The target is Immunity protein 10 from Stenotrophomonas.

Target sequence: MYTFNASVVFIEDDSHCLVVGLADGADDPSHYLILQSSRNFDEQDIRLGMDRLHLEIGGALQPCYGGLESVVLREVSLELLISGEARKKLGIDGAIEVVLTDVSCRARLDVALAQMCAANGVPFVAERK

Starting nanobody binder, numbered sequentially along its chain: EVQLVESGGGLVQAGGSLRLSCAASGFTRGLISRTWYRQAPGKEREWVAAIRFGVLTYYADSVKGRFTISRDNSKNTVYLQMNSLKPEDTAVYYCNVRSLVPGPEGEDYWGQGTQVTVSS

Predicted complex (target, then binder):
Amino acid sequence: MYTFNASVVFIEDDSHCLVVGLADGADDPSHYLILQSSRNFDEQDIRLGMDRLHLEIGGALQPCYGGLESVVLREVSLELLISGEARKKLGIDGAIEVVLTDVSCRARLDVALAQMCAANGVPFVAERK
Amino acid sequence: EVQLVESGGGLVQAGGSLRLSCAASGFTRGLISRTWYRQAPGKEREWVAAIRFGVLTYYADSVKGRFTISRDNSKNTVYLQMNSLKPEDTAVYYCNVRSLVPGPEGEDYWGQGTQVTVSS
């Protein structure tokens, strides 16, 4: 299980990509989660298998591409289930859980994650109260 | 074609400040990070600071607390604010962009460098 409290949430959406990031700080964070869905891929990207959803966490030696199995956005947390192969690459034993310390970003996260997951064929659920 | 242009170097007395800029153009996909390196004469190039996704910042221990990396609103220019400069900060400072591709097949782009000289 990879878990942390996010004090930083950032979302960037432009013609190149959609990025959702959460971190336990902006300056040299100990923990972070980055999801990136690129809109354009060149032949090198495809050859290297980088035409899939980029998933990165702080402390891992490398990101993984693909392997995100589901995303649940709860009232005060975000939960990601990942494949066994992705767990090996990321060096973790279980799911990823991020606690939202500032829930004002939740609506923006919901919209961004829904888009990202739909584009990549990943089941996404946002819990209602 | 990706191009990186550093500017803002110069001569400054110890204890002074400089702000370096790295302007980037020609990218074919999203930029993940911008990184500053420096190289003093006769020494190997060393990592200084990085900004990822315009938000997450990282610093070498030797500059932590004195240097601040940031990105402008256009996302094309990254700054390195250098305060409390010391003679050992004297070097040519280089900006680097690395694409998402990991390992030796990754695309690294370098600028020409800008000289920073700190006199005692």

All structures and binding outcomes here come from computation, and none has been measured.

What happens to predicted affinity when T to Y at position 57 is introduced into the binder?

Result: Predicted affinity falls. In the starting design, which serves as the reference, T57 of CDR2 pairs its backbone with target A26 and D28 and also hydrogen bonds to D27. The candidate cannot be placed confidently, so a bulky ring may suit this close approach poorly.

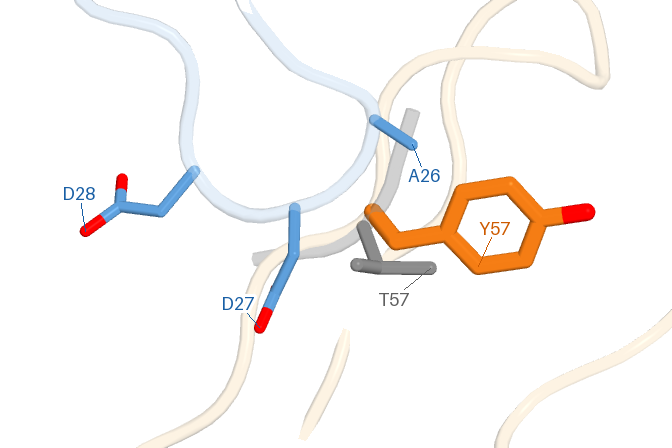
T to Y at position 57, with the old side chain gray, the new one orange, and target A26, D27 and D28 blue. Only one of the repeated predictions is pictured each time, with dashes for its possible hydrogen bonds; the discussion ignores those that don't recur across predictions.

Is L to N at position 56 predicted to be beneficial, detrimental or neutral?

Result: Detrimental. L56 in CDR2 rests against target F10, P29 and Y32. No reliable binding arrangement emerges with asparagine, whose polar amide is probably a poor match for this hydrophobic patch.

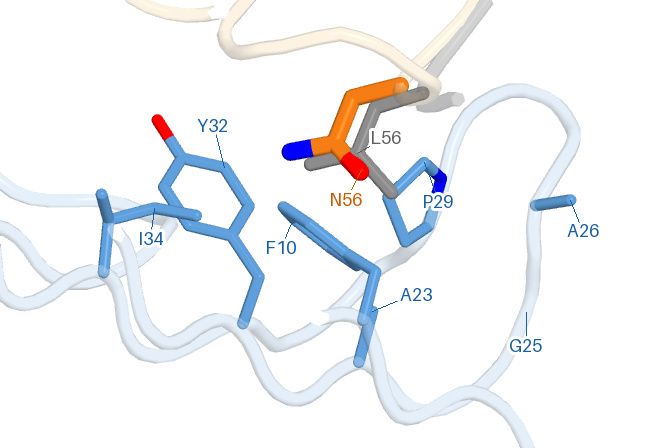
L to N at position 56, overlaid on the reference pose near target F10, P29 and Y32.

What binding outcome is expected from Y to L at position 58?

Result: Likely impaired relative to the reference. The ring of binder Y58 lies against target loop residues D28 and P29. With leucine the binder's placement is uncertain, suggesting that a flat aromatic face, a common partner for proline, matters here.

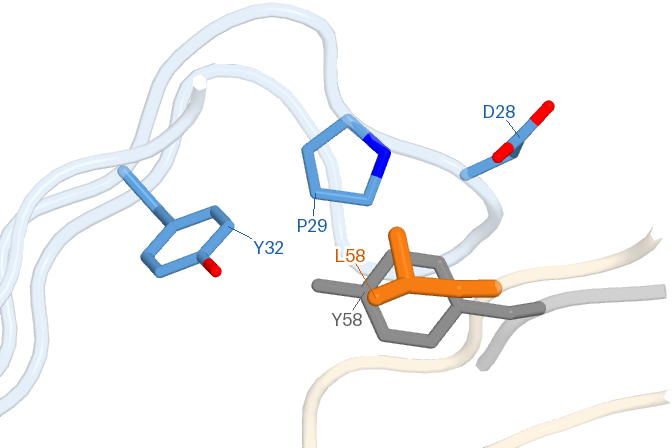
Y to L at position 58, beside target D28, P29 and Y32.

Do R to N at position 52 and T to W at position 57 together hurt or help predicted binding?

Result: They hurt. Binder R52 forms a salt bridge with target E56 and a hydrogen bond with Y32. Asparagine lacks that charge and reach, while tryptophan again puts a ring at 57. The candidate has no dependable pose, and either mutation could be responsible.

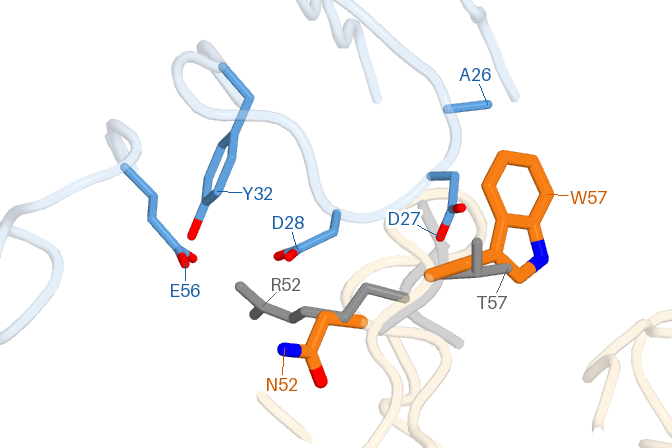
R to N at position 52 and T to W at position 57, overlaid on the reference pose near target D27, Y32 and E56.

Can G to A at position 30, L to N at position 56 and Y to F at position 58 be regarded as jointly beneficial?

Result: No, they are predicted to be detrimental. Binder G30 in CDR1 only grazes target H16 and C17. The candidate's placement is unresolved, and since N56 is unfavorable alone, little can be inferred about the other two mutations.

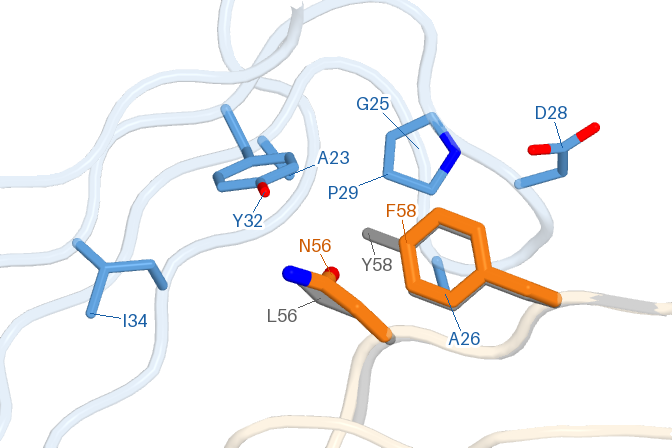
L to N at position 56 and Y to F at position 58, overlaid on the reference pose near target D28, P29 and Y32.

How does affinity respond to Y to V at position 58 with L to F at position 100?

Result: Computed affinity falls. Binder L100 in CDR3 hydrogen bonds through its backbone to target Y65. No convincing complex is found. Losing the ring at 58 is a plausible cause, though the larger F100 may contribute.

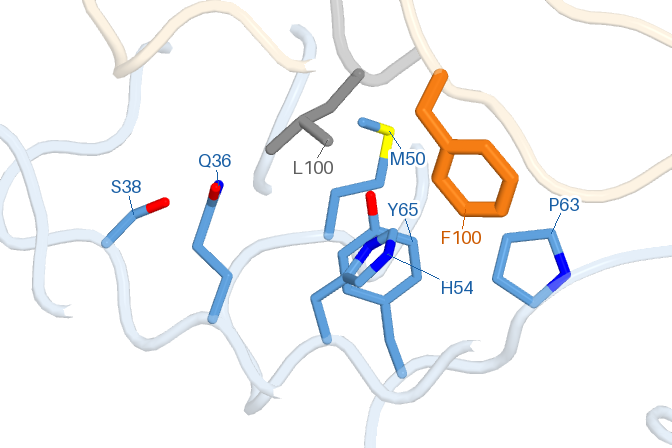
L to F at position 100, among target M50, H54, P63 and Y65.

Which label fits L to T at position 31: beneficial, detrimental or neutral?

Result: Beneficial in the prediction, and this candidate becomes the reference. Neither residue at this CDR1 position touches the target consistently, and binder V101 loses its packing against target L48. The contacts do not explain the gain.

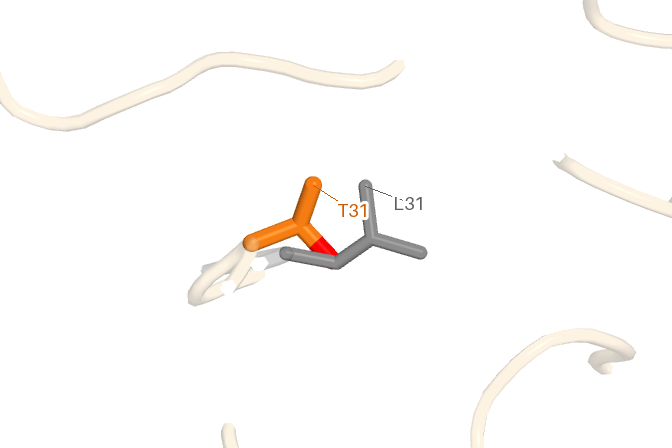
L to T at position 31, with no target residue near enough to draw.

How is R to F at position 29 expected to compare with the reference?

Result: Likely much impaired. R29 in CDR1 forms a salt bridge with target D45. Phenylalanine offers this acidic surface no countercharge, which may be why the candidate cannot be positioned reliably.

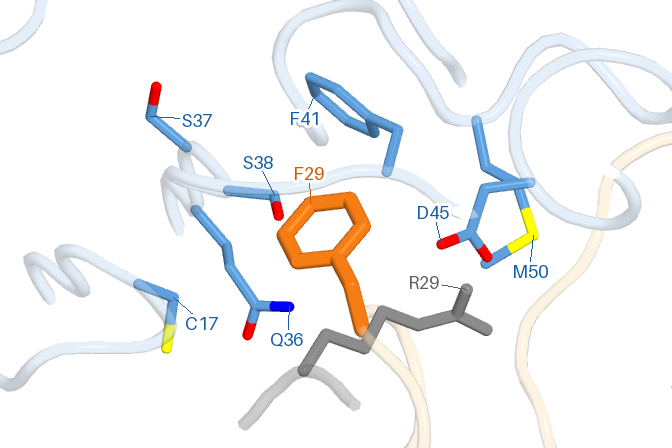
R to F at position 29, near target Q36, S38 and D45.

Does combining T to L at position 28, R to S at position 29 and E to S at position 107 hurt or help?

Result: It hurts predicted binding. Binder S29 merely brushes target Q36, S38 and D45, and the salt bridge is gone. Faint contacts from binder position 28 to target H16 and D42, and from 107 to target Q44, also fade. Binder G30 gains a backbone hydrogen bond to target Q36, apparently too little to compensate.

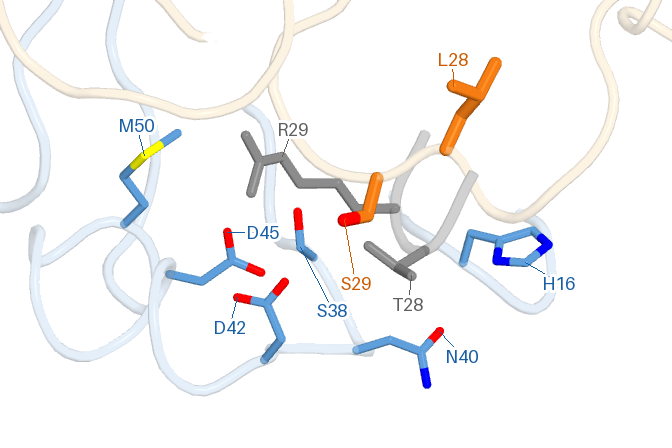
R to S at position 29 and T to L at position 28, near target H16, S38, D42 and D45.

Are R to I at position 29, V to L at position 55 and P to L at position 102 beneficial for engaging the target?

Result: No, they are predicted to be strongly detrimental. In the reference, binder V55 meets target F10, and binder P102 sits against target M50 and Y65. The candidate has no trustworthy pose. Losing the charge at 29 is again a suspect, but its effect is not isolated.

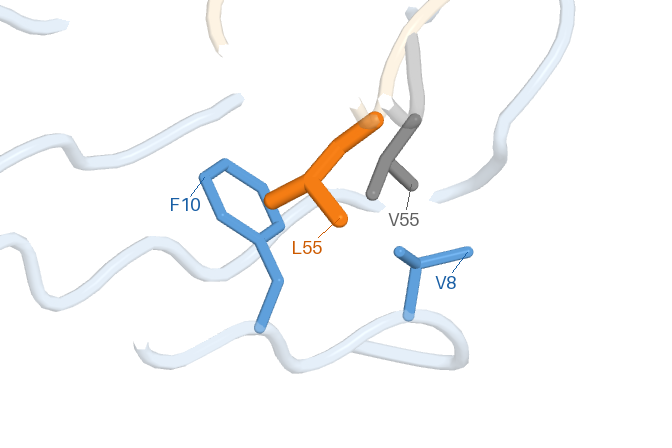
V to L at position 55, overlaid on the reference pose beside target V8 and F10.

What happens to affinity with E to T at position 107?

Result: Predicted affinity falls sharply. E107 in CDR3 makes only glancing contact with target Q44, yet with threonine the binding arrangement becomes uncertain. So light a contact does not account for so large a loss.

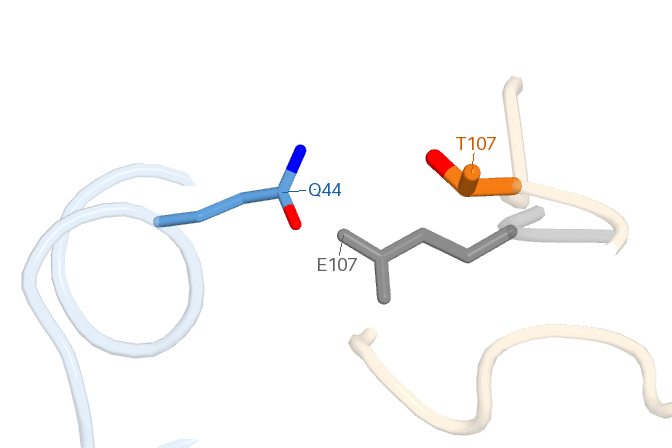
E to T at position 107, overlaid on the reference pose beside target Q44.

Is F to W at position 53 with L to I at position 56 beneficial, detrimental or neutral?

Result: Strongly detrimental, as modelled. Binder F53 nestles against target F10, V19 and I34, and binder L56 against target F10 and P29. Both replacements are hydrophobic, yet no clear pose emerges, suggesting that this patch also selects for size or branching.

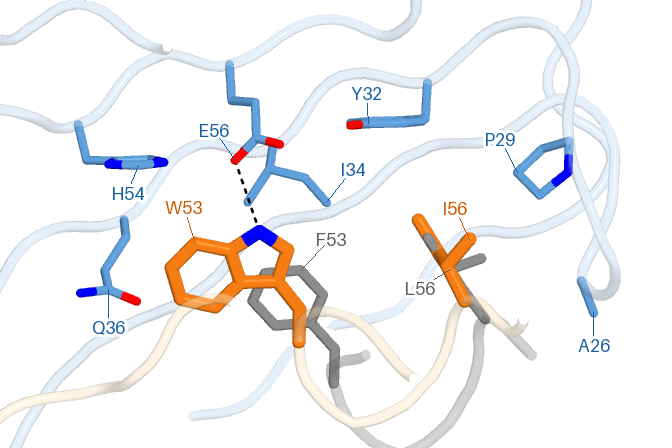
F to W at position 53 and L to I at position 56, near target P29, Y32 and I34.

What is the expected binding outcome of S to R at position 99?

Result: Likely improved, and R99 joins T31 in the reference. S99 in CDR3 has no lasting target contact, whereas arginine forms salt bridges with target D42 and D45 and a hydrogen bond with Q44. Its length and positive charge appear well suited to this acidic patch. Binder V101 and P102 also gain packing against target L48.

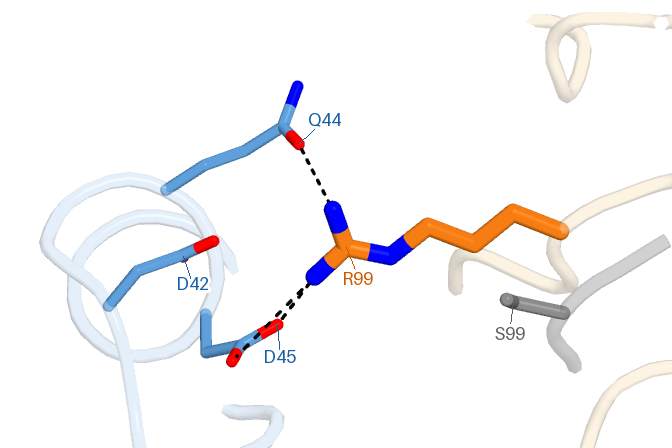
S to R at position 99, with target D42, Q44 and D45.

Does T to Y at position 28 hurt or help predicted binding?

Result: Neither, so the reference keeps T28. Threonine scarcely reaches target H16, while tyrosine packs against it and hydrogen bonds to target D42. Added contacts do not always make a better design.

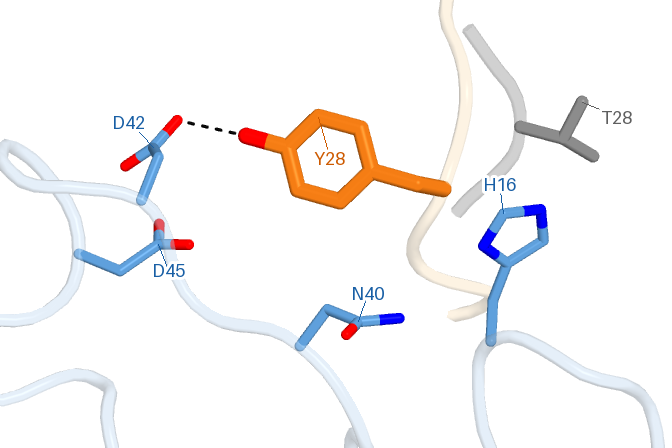
T to Y at position 28, near target H16, N40 and D42.

Can G to S at position 30 with Y to F at position 58 be considered beneficial?

Result: Yes, a benefit is predicted, and both mutations enter the reference. Binder S30 lightly touches target D45, where glycine grazes C17 and Q36. F58 keeps a ring on target P29 and trades D28 for Y32. Elsewhere, binder R29 gains a hydrogen bond to target H16, and binder F53 adds packing on target E12 and Q36. Binder R52 loses its hydrogen bond to target Y32, and binder L56 leaves target P29. Neither mutation can be credited alone.

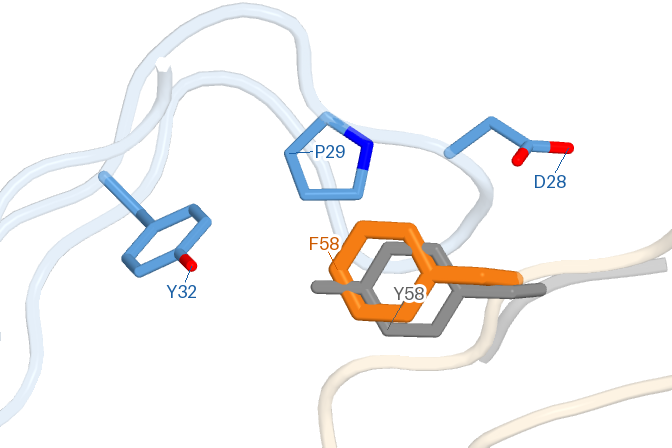
Y to F at position 58, beside target D28, P29 and Y32.

What becomes of affinity with L to V at position 56 and P to H at position 104?

Result: Modelled affinity falls steeply. Binder L56 reaches target F10, A23 and Y32, but the shorter valine packs only on P29. H104 in CDR3 gives up proline's slight contact with target L61 and Q62. Binder R29 and T31 lose target H16 and H54, respectively, although binder L100 gains target P63. Poorer filling at 56 would fit the earlier results, but H104 may share the blame.

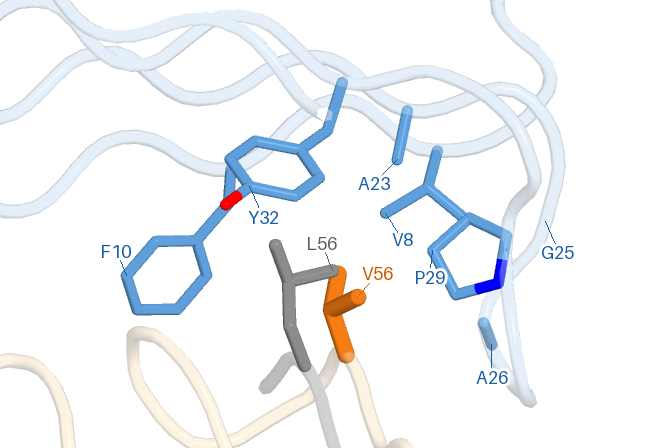
L to V at position 56, among target F10, A23, P29 and Y32.

What outcome is expected from T to P at position 28, T to R at position 57 and V to T at position 101?

Result: Likely improved relative to the reference, and all three are kept. Binder R57 preserves the backbone pairing with target A26 and D28 and adds a salt bridge to D27, which the aromatic replacements cannot offer. Binder P28 picks up a faint contact with target D42, and binder T101 packs on target L48 and M50 as valine does. The salt bridge is a plausible source of the gain, but is not tested alone.

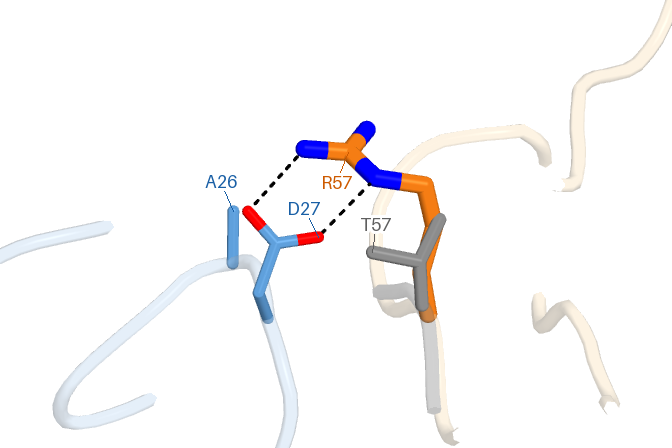
T to R at position 57, with target A26 and D27.

This last candidate is the best overall and is predicted to bind far better than the starting design. It carries P28, S30, T31, R57, F58, R99 and T101.

Final sequence: EVQLVESGGGLVQAGGSLRLSCAASGFPRSTISRTWYRQAPGKEREWVAAIRFGVLRFYADSVKGRFTISRDNSKNTVYLQMNSLKPEDTAVYYCNVRRLTPGPEGEDYWGQGTQVTVSS

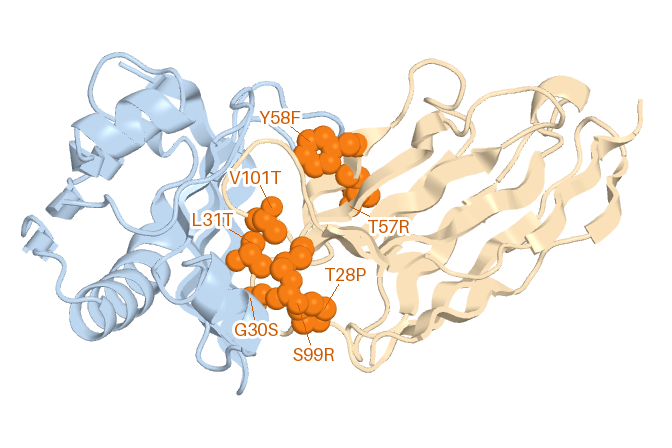
The whole final complex, with the target pale blue, the binder pale orange and the side chains that differ from the start as orange spheres.

The predictions favor a binder whose CDR2 fits closely onto the hydrophobic surface around target F10, P29, Y32 and I34. That means keeping F53 and V55, leucine at 56 and an aromatic ring at 58, with the backbone at 57 paired to target A26 and D28.

Around this patch, they favor positive side chains facing the target's acids: binder R52 with target E56, R57 with D27, R99 with D42 and D45, and the unvaried framework residues R71 and K75 with the E12 and D14 region. Small polar residues suit binder positions 30 and 31, which finally contact target D45, Q36 and H54, while binder T101 and P102 cover target L48 and M50.

The predictions argue against an aromatic residue at 57, an aliphatic one at 58, and replacing L56. They also favor keeping binder R29 and E107, which end up against target H16 and Q44, respectively, since a single mutation at either position brings a large computed loss.